The target was ribosome-recycling factor from Roseiflexus sp.

Target sequence: MVNDVLREAESRMKKATEALRNHLATIRTGRASPALVEHLHVEAYGATLPLNQLATITVPEPRLLVIQPFDANTVKAISKAIMNSELGITPTDDGRVIRLAIPQLTEARRKELTKLVRARVEESKIALRNIRREALEDLRDLEHEKMISEDEHRRAQEKLQELTDRFVRELDHIGATKEAEVMEI

Starting minibinder sequence: MSEKEFQKFARMIYLIEENKDSPAKRLMENTHLIGRLYDLGQAAREPDSKARYKELHDRATAVYHEVAAQ

A model of the two together, with the target as the first chain:
Amino acid sequence: MVNDVLREAESRMKKATEALRNHLATIRTGRASPALVEHLHVEAYGATLPLNQLATITVPEPRLLVIQPFDANTVKAISKAIMNSELGITPTDDGRVIRLAIPQLTEARRKELTKLVRARVEESKIALRNIRREALEDLRDLEHEKMISEDEHRRAQEKLQELTDRFVRELDHIGATKEAEVMEI
Amino acid sequence: MSEKEFQKFARMIYLIEENKDSPAKRLMENTHLIGRLYDLGQAAREPDSKARYKELHDRATAVYHEVAAQ
């Protein structure tokens, strides 16, 4: 019973942590990354295909994304897909290779994104506190119904606190890493 | 029997049902819960409370047989 409560709390805390990672991944910085474009739908060969099946995507410099199509005949289709995307970046091409210059973030935008990152981290910490509170209620109920001893309840509370502290540190690390990305470029 | 108390016992049954690591431990915990629900049902004065404890007892017993068949 105690181990079941702790396993469920850990599973829920892991899911909250991954939700933060996914939310922060949607925050675009001035850093070039293949993730910006690899999922774009390109009309080629009479079909709609993701860009990563049609080209090699590299980052030779921090704010430069280079797309090398496997088939030079697809260059215009790929450029069109980028133009029609929400990136807001005009591609340039030489008939073989497509280049995207990722704009540097303004100071105002950096401050805005930093505030957004901090807010998302705080929301995730609230989720962890709620998970811990619900697990504490389960442990109290188990002791009250004599499913566990007073000593088992006390040891479980300590383990739950250690578990919670570990995930709080993980959320802080995720947030600090994202803030550094925002501030660096 | 309050709705909060019903949900508490339903929660305990769920935790036993979802734990597949130790059949012997699950059977012991489930037996304790079955006995607890039986005693509470026998002690309850209100017919509605007796019926709700019996419902929980039936659920815990069903989980016991499911685990014992594993």

All structures and binding changes described here were predicted by computation, and none was measured.

Round 1 tried L15K + R36M. In the binder's first helix, L15 rested against target M1, while R36, in its second, formed a salt bridge with target E145. The predicted verdict was reduced binding relative to the starting design, which was kept. The variant could not be placed reliably on the target, and either substitution may have been responsible.

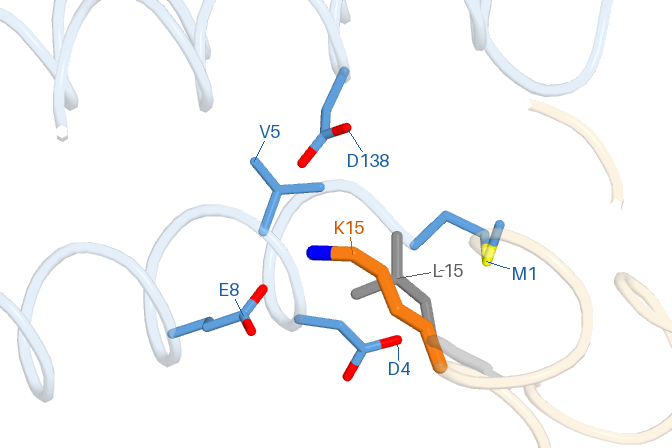
L15K is overlaid on the earlier pose, with the old side chain gray, the new one orange, and target M1, D4, V5, E8 and D138 blue. In every panel, a dashed line is a polar contact in that particular model; the description keeps to bonds found in a majority of the models.

Round 2 altered the binder by R11K, replacing a first-helix arginine that formed salt bridges with target E8 and D138. Its modelled grip loosened, and no dependable pose emerged. Since lysine kept the positive charge, arginine's longer reach and broad, hydrogen-bonding tip probably mattered.

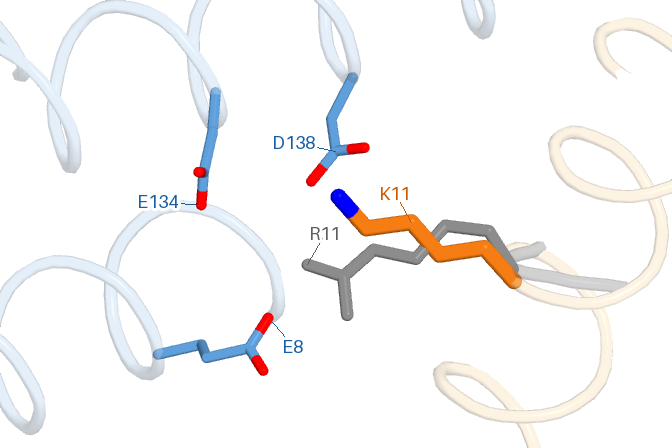
R11K is overlaid on the earlier pose beside target E8, E134 and D138.

Round 3 combined F9K + R11E, changing the first-helix ring that lay against target E145 along with that same arginine. This variant was expected to bind less avidly than the start. Its contacts were uncertain, but a glutamate facing target E8 and D138 would plausibly be repelled, and losing the ring may also have hurt.

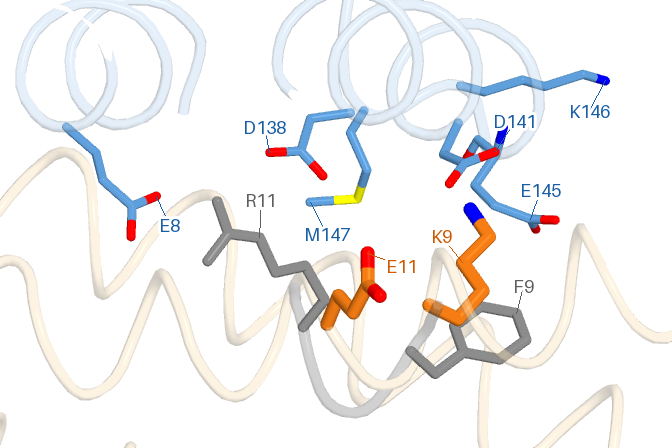
F9K + R11E is overlaid on the earlier pose near target E8, D138, D141, E145, K146 and M147.

Round 4 made I16L, where the binder's first helix touched target M1. Afterward, the binder was predicted to hold on more tightly than the start, making this the best design so far. L16 still met target M1, binder L15 gained contact with target D4, and binder H32 stopped packing against target K146. Leucine branches farther from the backbone than isoleucine, which may have suited both the helix and the local fit.

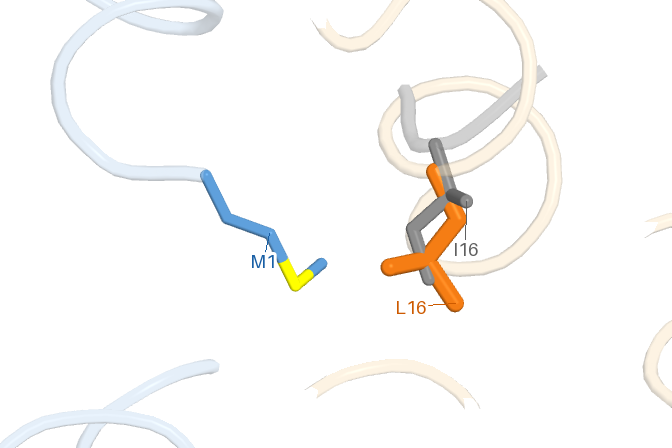
I16L is shown beside target M1.

Round 5 applied K8I + L16R to that design. Binder K8, in the first helix, lay against target D141 and E145 and formed a salt bridge with the latter, while binder L16 touched target M1. The computed verdict was greatly reduced binding, with no trustworthy pose. Removing a charge from acidic surroundings and adding one beside methionine could both have been costly.

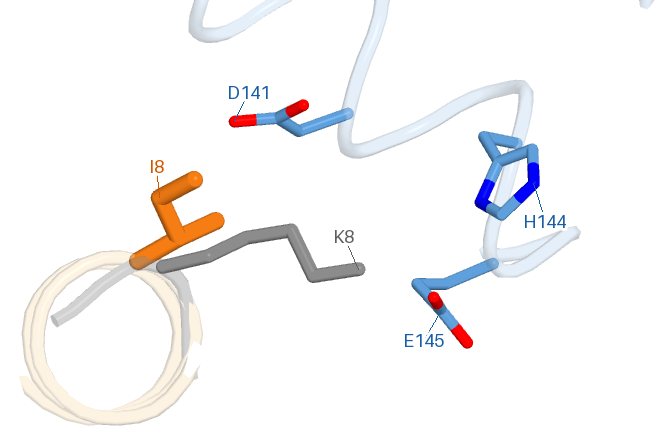
K8I is overlaid on the earlier pose near target D141, H144 and E145.

Round 6 introduced E29R in the second helix, where the glutamate touched target M1 and hydrogen-bonded to its backbone. The predicted grip became far looser than that of the best design so far. No clear placement resulted, but a long, positive side chain may have fitted poorly beside the target's amino terminus.

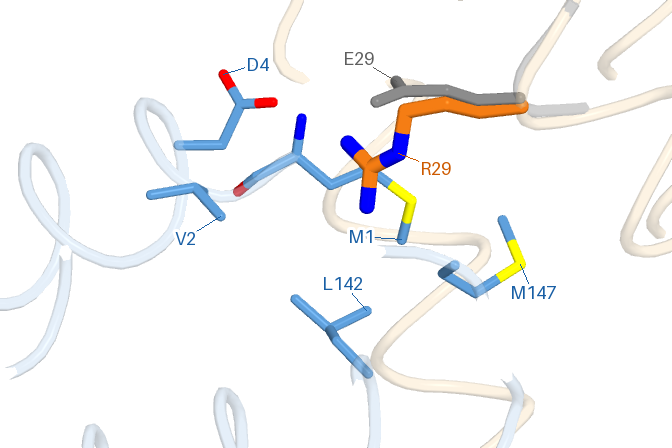
E29R is overlaid on the earlier pose near target M1, V2, D4, L142 and M147.

Round 7 paired K8A + N19H, replacing the lysine that bridged to target E145 and a loop asparagine that leaned on target D4. The variant was expected to bind far less avidly than the best design so far. With its position unresolved, the lost salt bridge and the bulkier loop residue both remained possible causes.

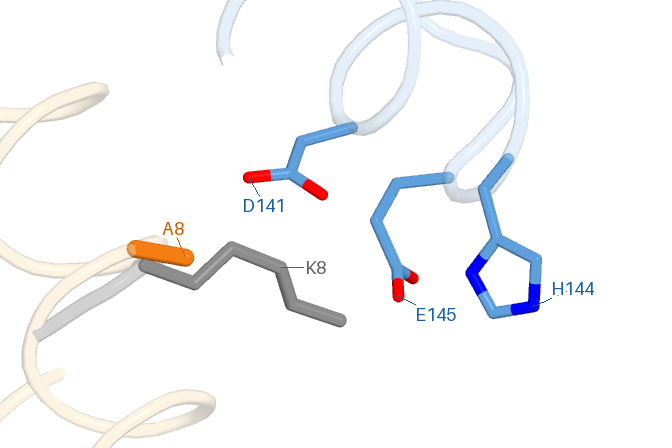
K8A is overlaid on the earlier pose beside target D141, H144 and E145.

Round 8 tested E29L, again removing the glutamate that hydrogen-bonded to the backbone of target M1. After this mutation, the modelled binder held on more tightly than the best design so far, and L29 was carried forward with L16. Both leucines now touched target M1 and M147. Binder H32 regained its packing against target K146, while binder M12 and L15 lost contact with target M1 and D4, respectively. Nonpolar packing against the methionines apparently outweighed the lost hydrogen bond, which could also explain why arginine had fared badly here.

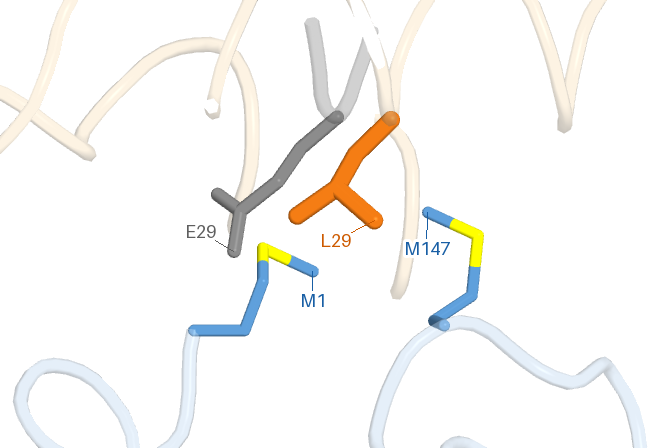
E29L is shown with target M1 and M147.

Round 9 brought K4V + L33F. Binder K4, in the first helix, only grazed target E137, whereas L33, in the second, sat against target M147. The predicted verdict was much weaker binding than the best design so far. No reliable contacts were available; the larger ring may have crowded the methionine, though its effect was not separated from the valine's.

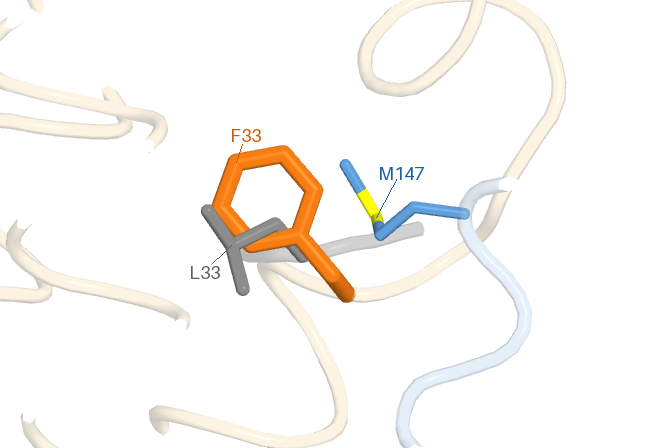
L33F is overlaid on the earlier pose beside target M147.

Round 10 altered the binder by F9N alone, removing the ring that rested on target E145. Its computed grip loosened sharply, and the bound arrangement was uncertain. A small polar amide probably could not replace the broad surface that phenylalanine offered to the glutamate's carbon chain.

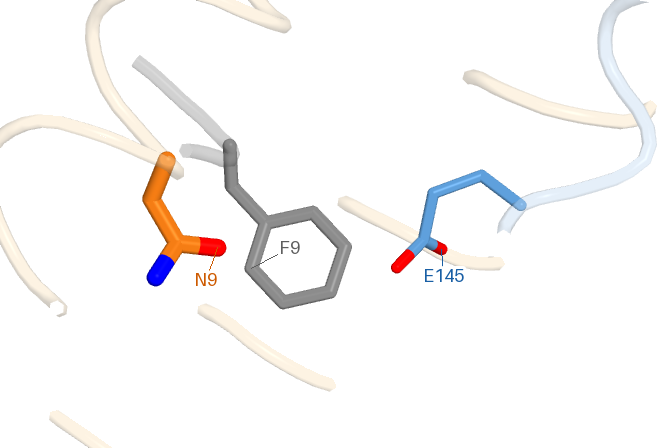
F9N is shown beside target E145.

Round 11 made R11Y, at the arginine that paired with target E8 and D138 and also lay against the latter. The variant was expected to bind much less avidly than the best design so far, and had no convincing pose. Together with the lysine result, this suggested that the site needed both arginine's charge and its shape.

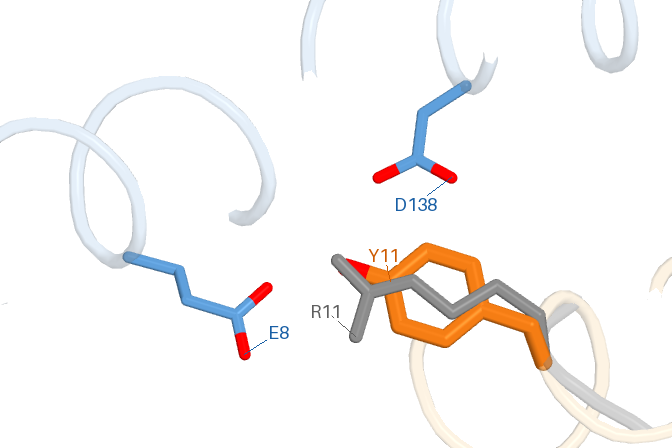
R11Y is overlaid on the earlier pose near target E8 and D138.

Round 12 combined M12A + N19S. Binder M12, in the first helix, nestled against target D141, L142 and E145, and binder N19 touched and hydrogen-bonded to target D4. After these mutations, the predicted hold was far looser than that of the best design so far. The contacts could not be established, but alanine may have left a hollow beside target L142.

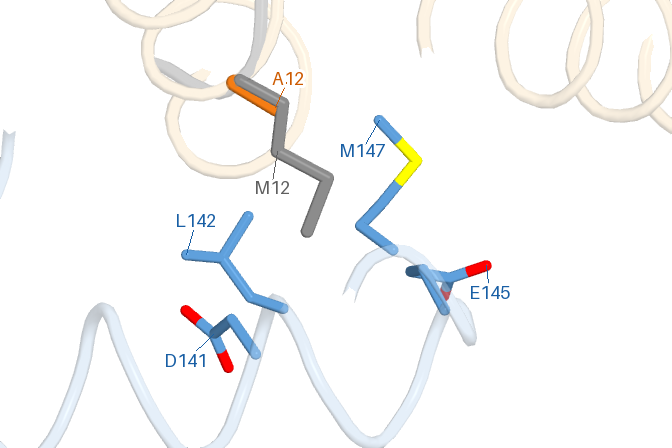
M12A is overlaid on the earlier pose near target D141, L142, E145 and M147.

Round 13 tried K8H, changing only the lysine that lay along target D141 and E145. The computed verdict was a large loss of binding, without a settled pose. Histidine is shorter and mostly uncharged at neutral pH, so it probably could not sustain the salt bridge.

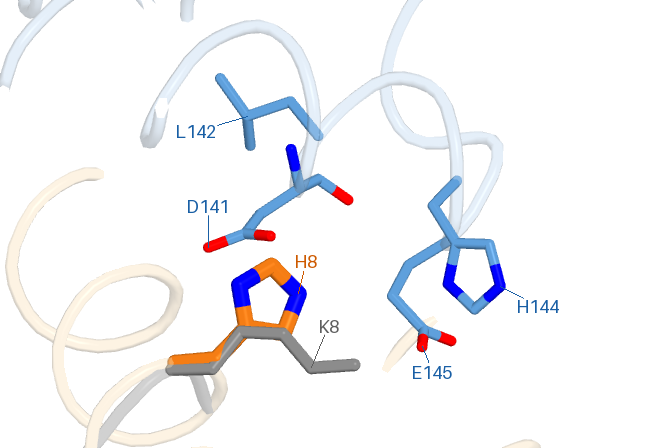
K8H is overlaid on the earlier pose near target D141, L142, H144 and E145.

Round 14 altered the binder by K8N + F9R, replacing neighbours that both contacted target E145. Its modelled grip slackened greatly, and its placement was unclear. A positive charge one position along apparently did not make up for losing the lysine and the ring.

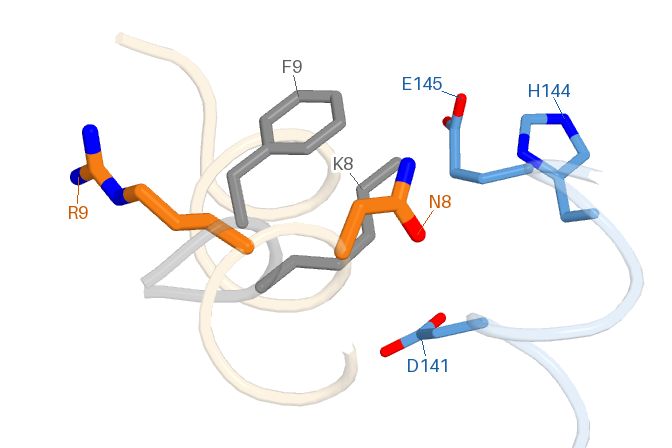
K8N + F9R is overlaid on the earlier pose beside target D141, H144 and E145.

Round 15 tested R36M by itself, at the second-helix arginine that bridged to target E145. The variant was expected to bind far less avidly than the best design so far. Although no firm pose emerged, the result suggested that a long side chain without charge was insufficient here.

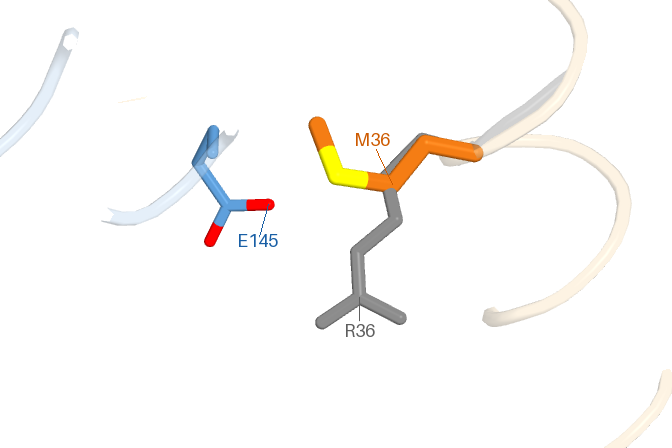
R36M is overlaid on the earlier pose beside target E145.

Round 16 made R36Q, exchanging that same partner of target E145 for a neutral amide. Afterward, the binder was predicted to hold on much more loosely than the best design so far, with its contacts undetermined. Glutamine can donate hydrogen bonds, so the missing charge was the likeliest explanation, as with methionine.

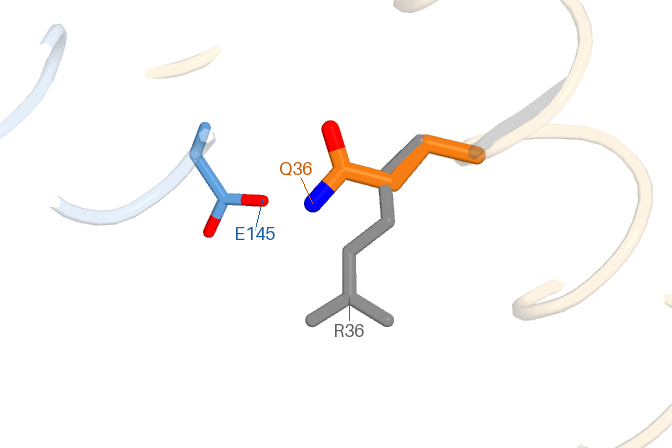
R36Q is overlaid on the earlier pose beside target E145.

Round 17 paired M12L + N19S, changing the methionine against target D141, L142 and E145 and the asparagine at target D4. The predicted verdict was improved binding over the best design so far, and both mutations were kept. Binder L12 retained target L142 and E145 and traded D141 for M147, while binder S19 kept the hydrogen bond to target D4 without the packing. Binder H32 and L33 stopped packing against target K146 and M147, respectively. Because round 12 also contained serine, leucine clearly outperformed alanine in the predictions, probably by filling more nonpolar space. Neither mutation alone could be credited with the gain over the preceding best.

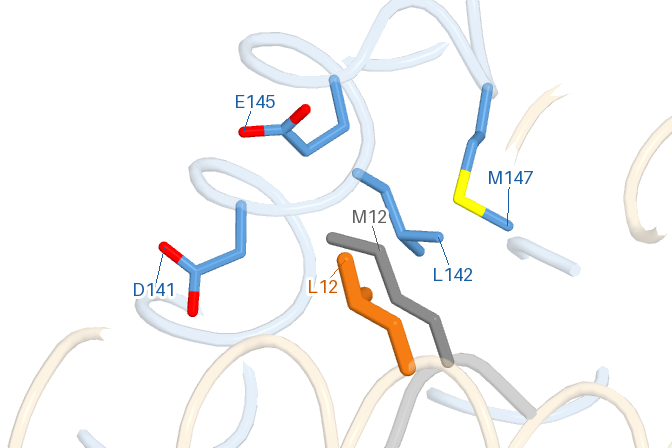
M12L is shown with target D141, L142, E145 and M147.

The best design overall carried M12L + I16L + N19S + E29L. It was predicted to bind far better than the start, and its interface was modelled with confidence.

Final sequence: MSEKEFQKFARLIYLLEESKDSPAKRLMLNTHLIGRLYDLGQAAREPDSKARYKELHDRATAVYHEVAAQ

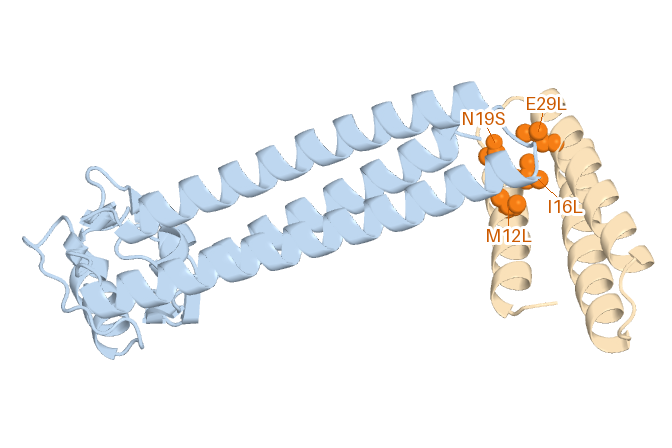
The final complex is shown with the target pale blue, the binder pale orange, and side chains that differ from the start as orange spheres.

The predictions favored a binder that met this target's acidic residues with positive side chains of the appropriate shape: K8 and R36 at target E145, and R11 spanning target E8 and D138. Binder F9 supplied a ring against target E145, whose backbone hydrogen-bonded to binder H32. For the nonpolar patch of target M1, V5, L142 and M147, the favored design offered leucines at binder positions 12, 15, 16 and 29. In the binder's loop, S19 and the backbone of K20 hydrogen-bonded to target D4, and D21 to the backbone of target M1.

The predictions argued against removing the charge at binder positions 8, 11 or 36, substituting even lysine at 11, replacing the ring at 9 with a polar group, or putting arginine at 29. Positive charges at 15 or 16, alanine at 12, histidine at 19 and phenylalanine at 33 also looked unpromising, though each was tested only alongside another mutation.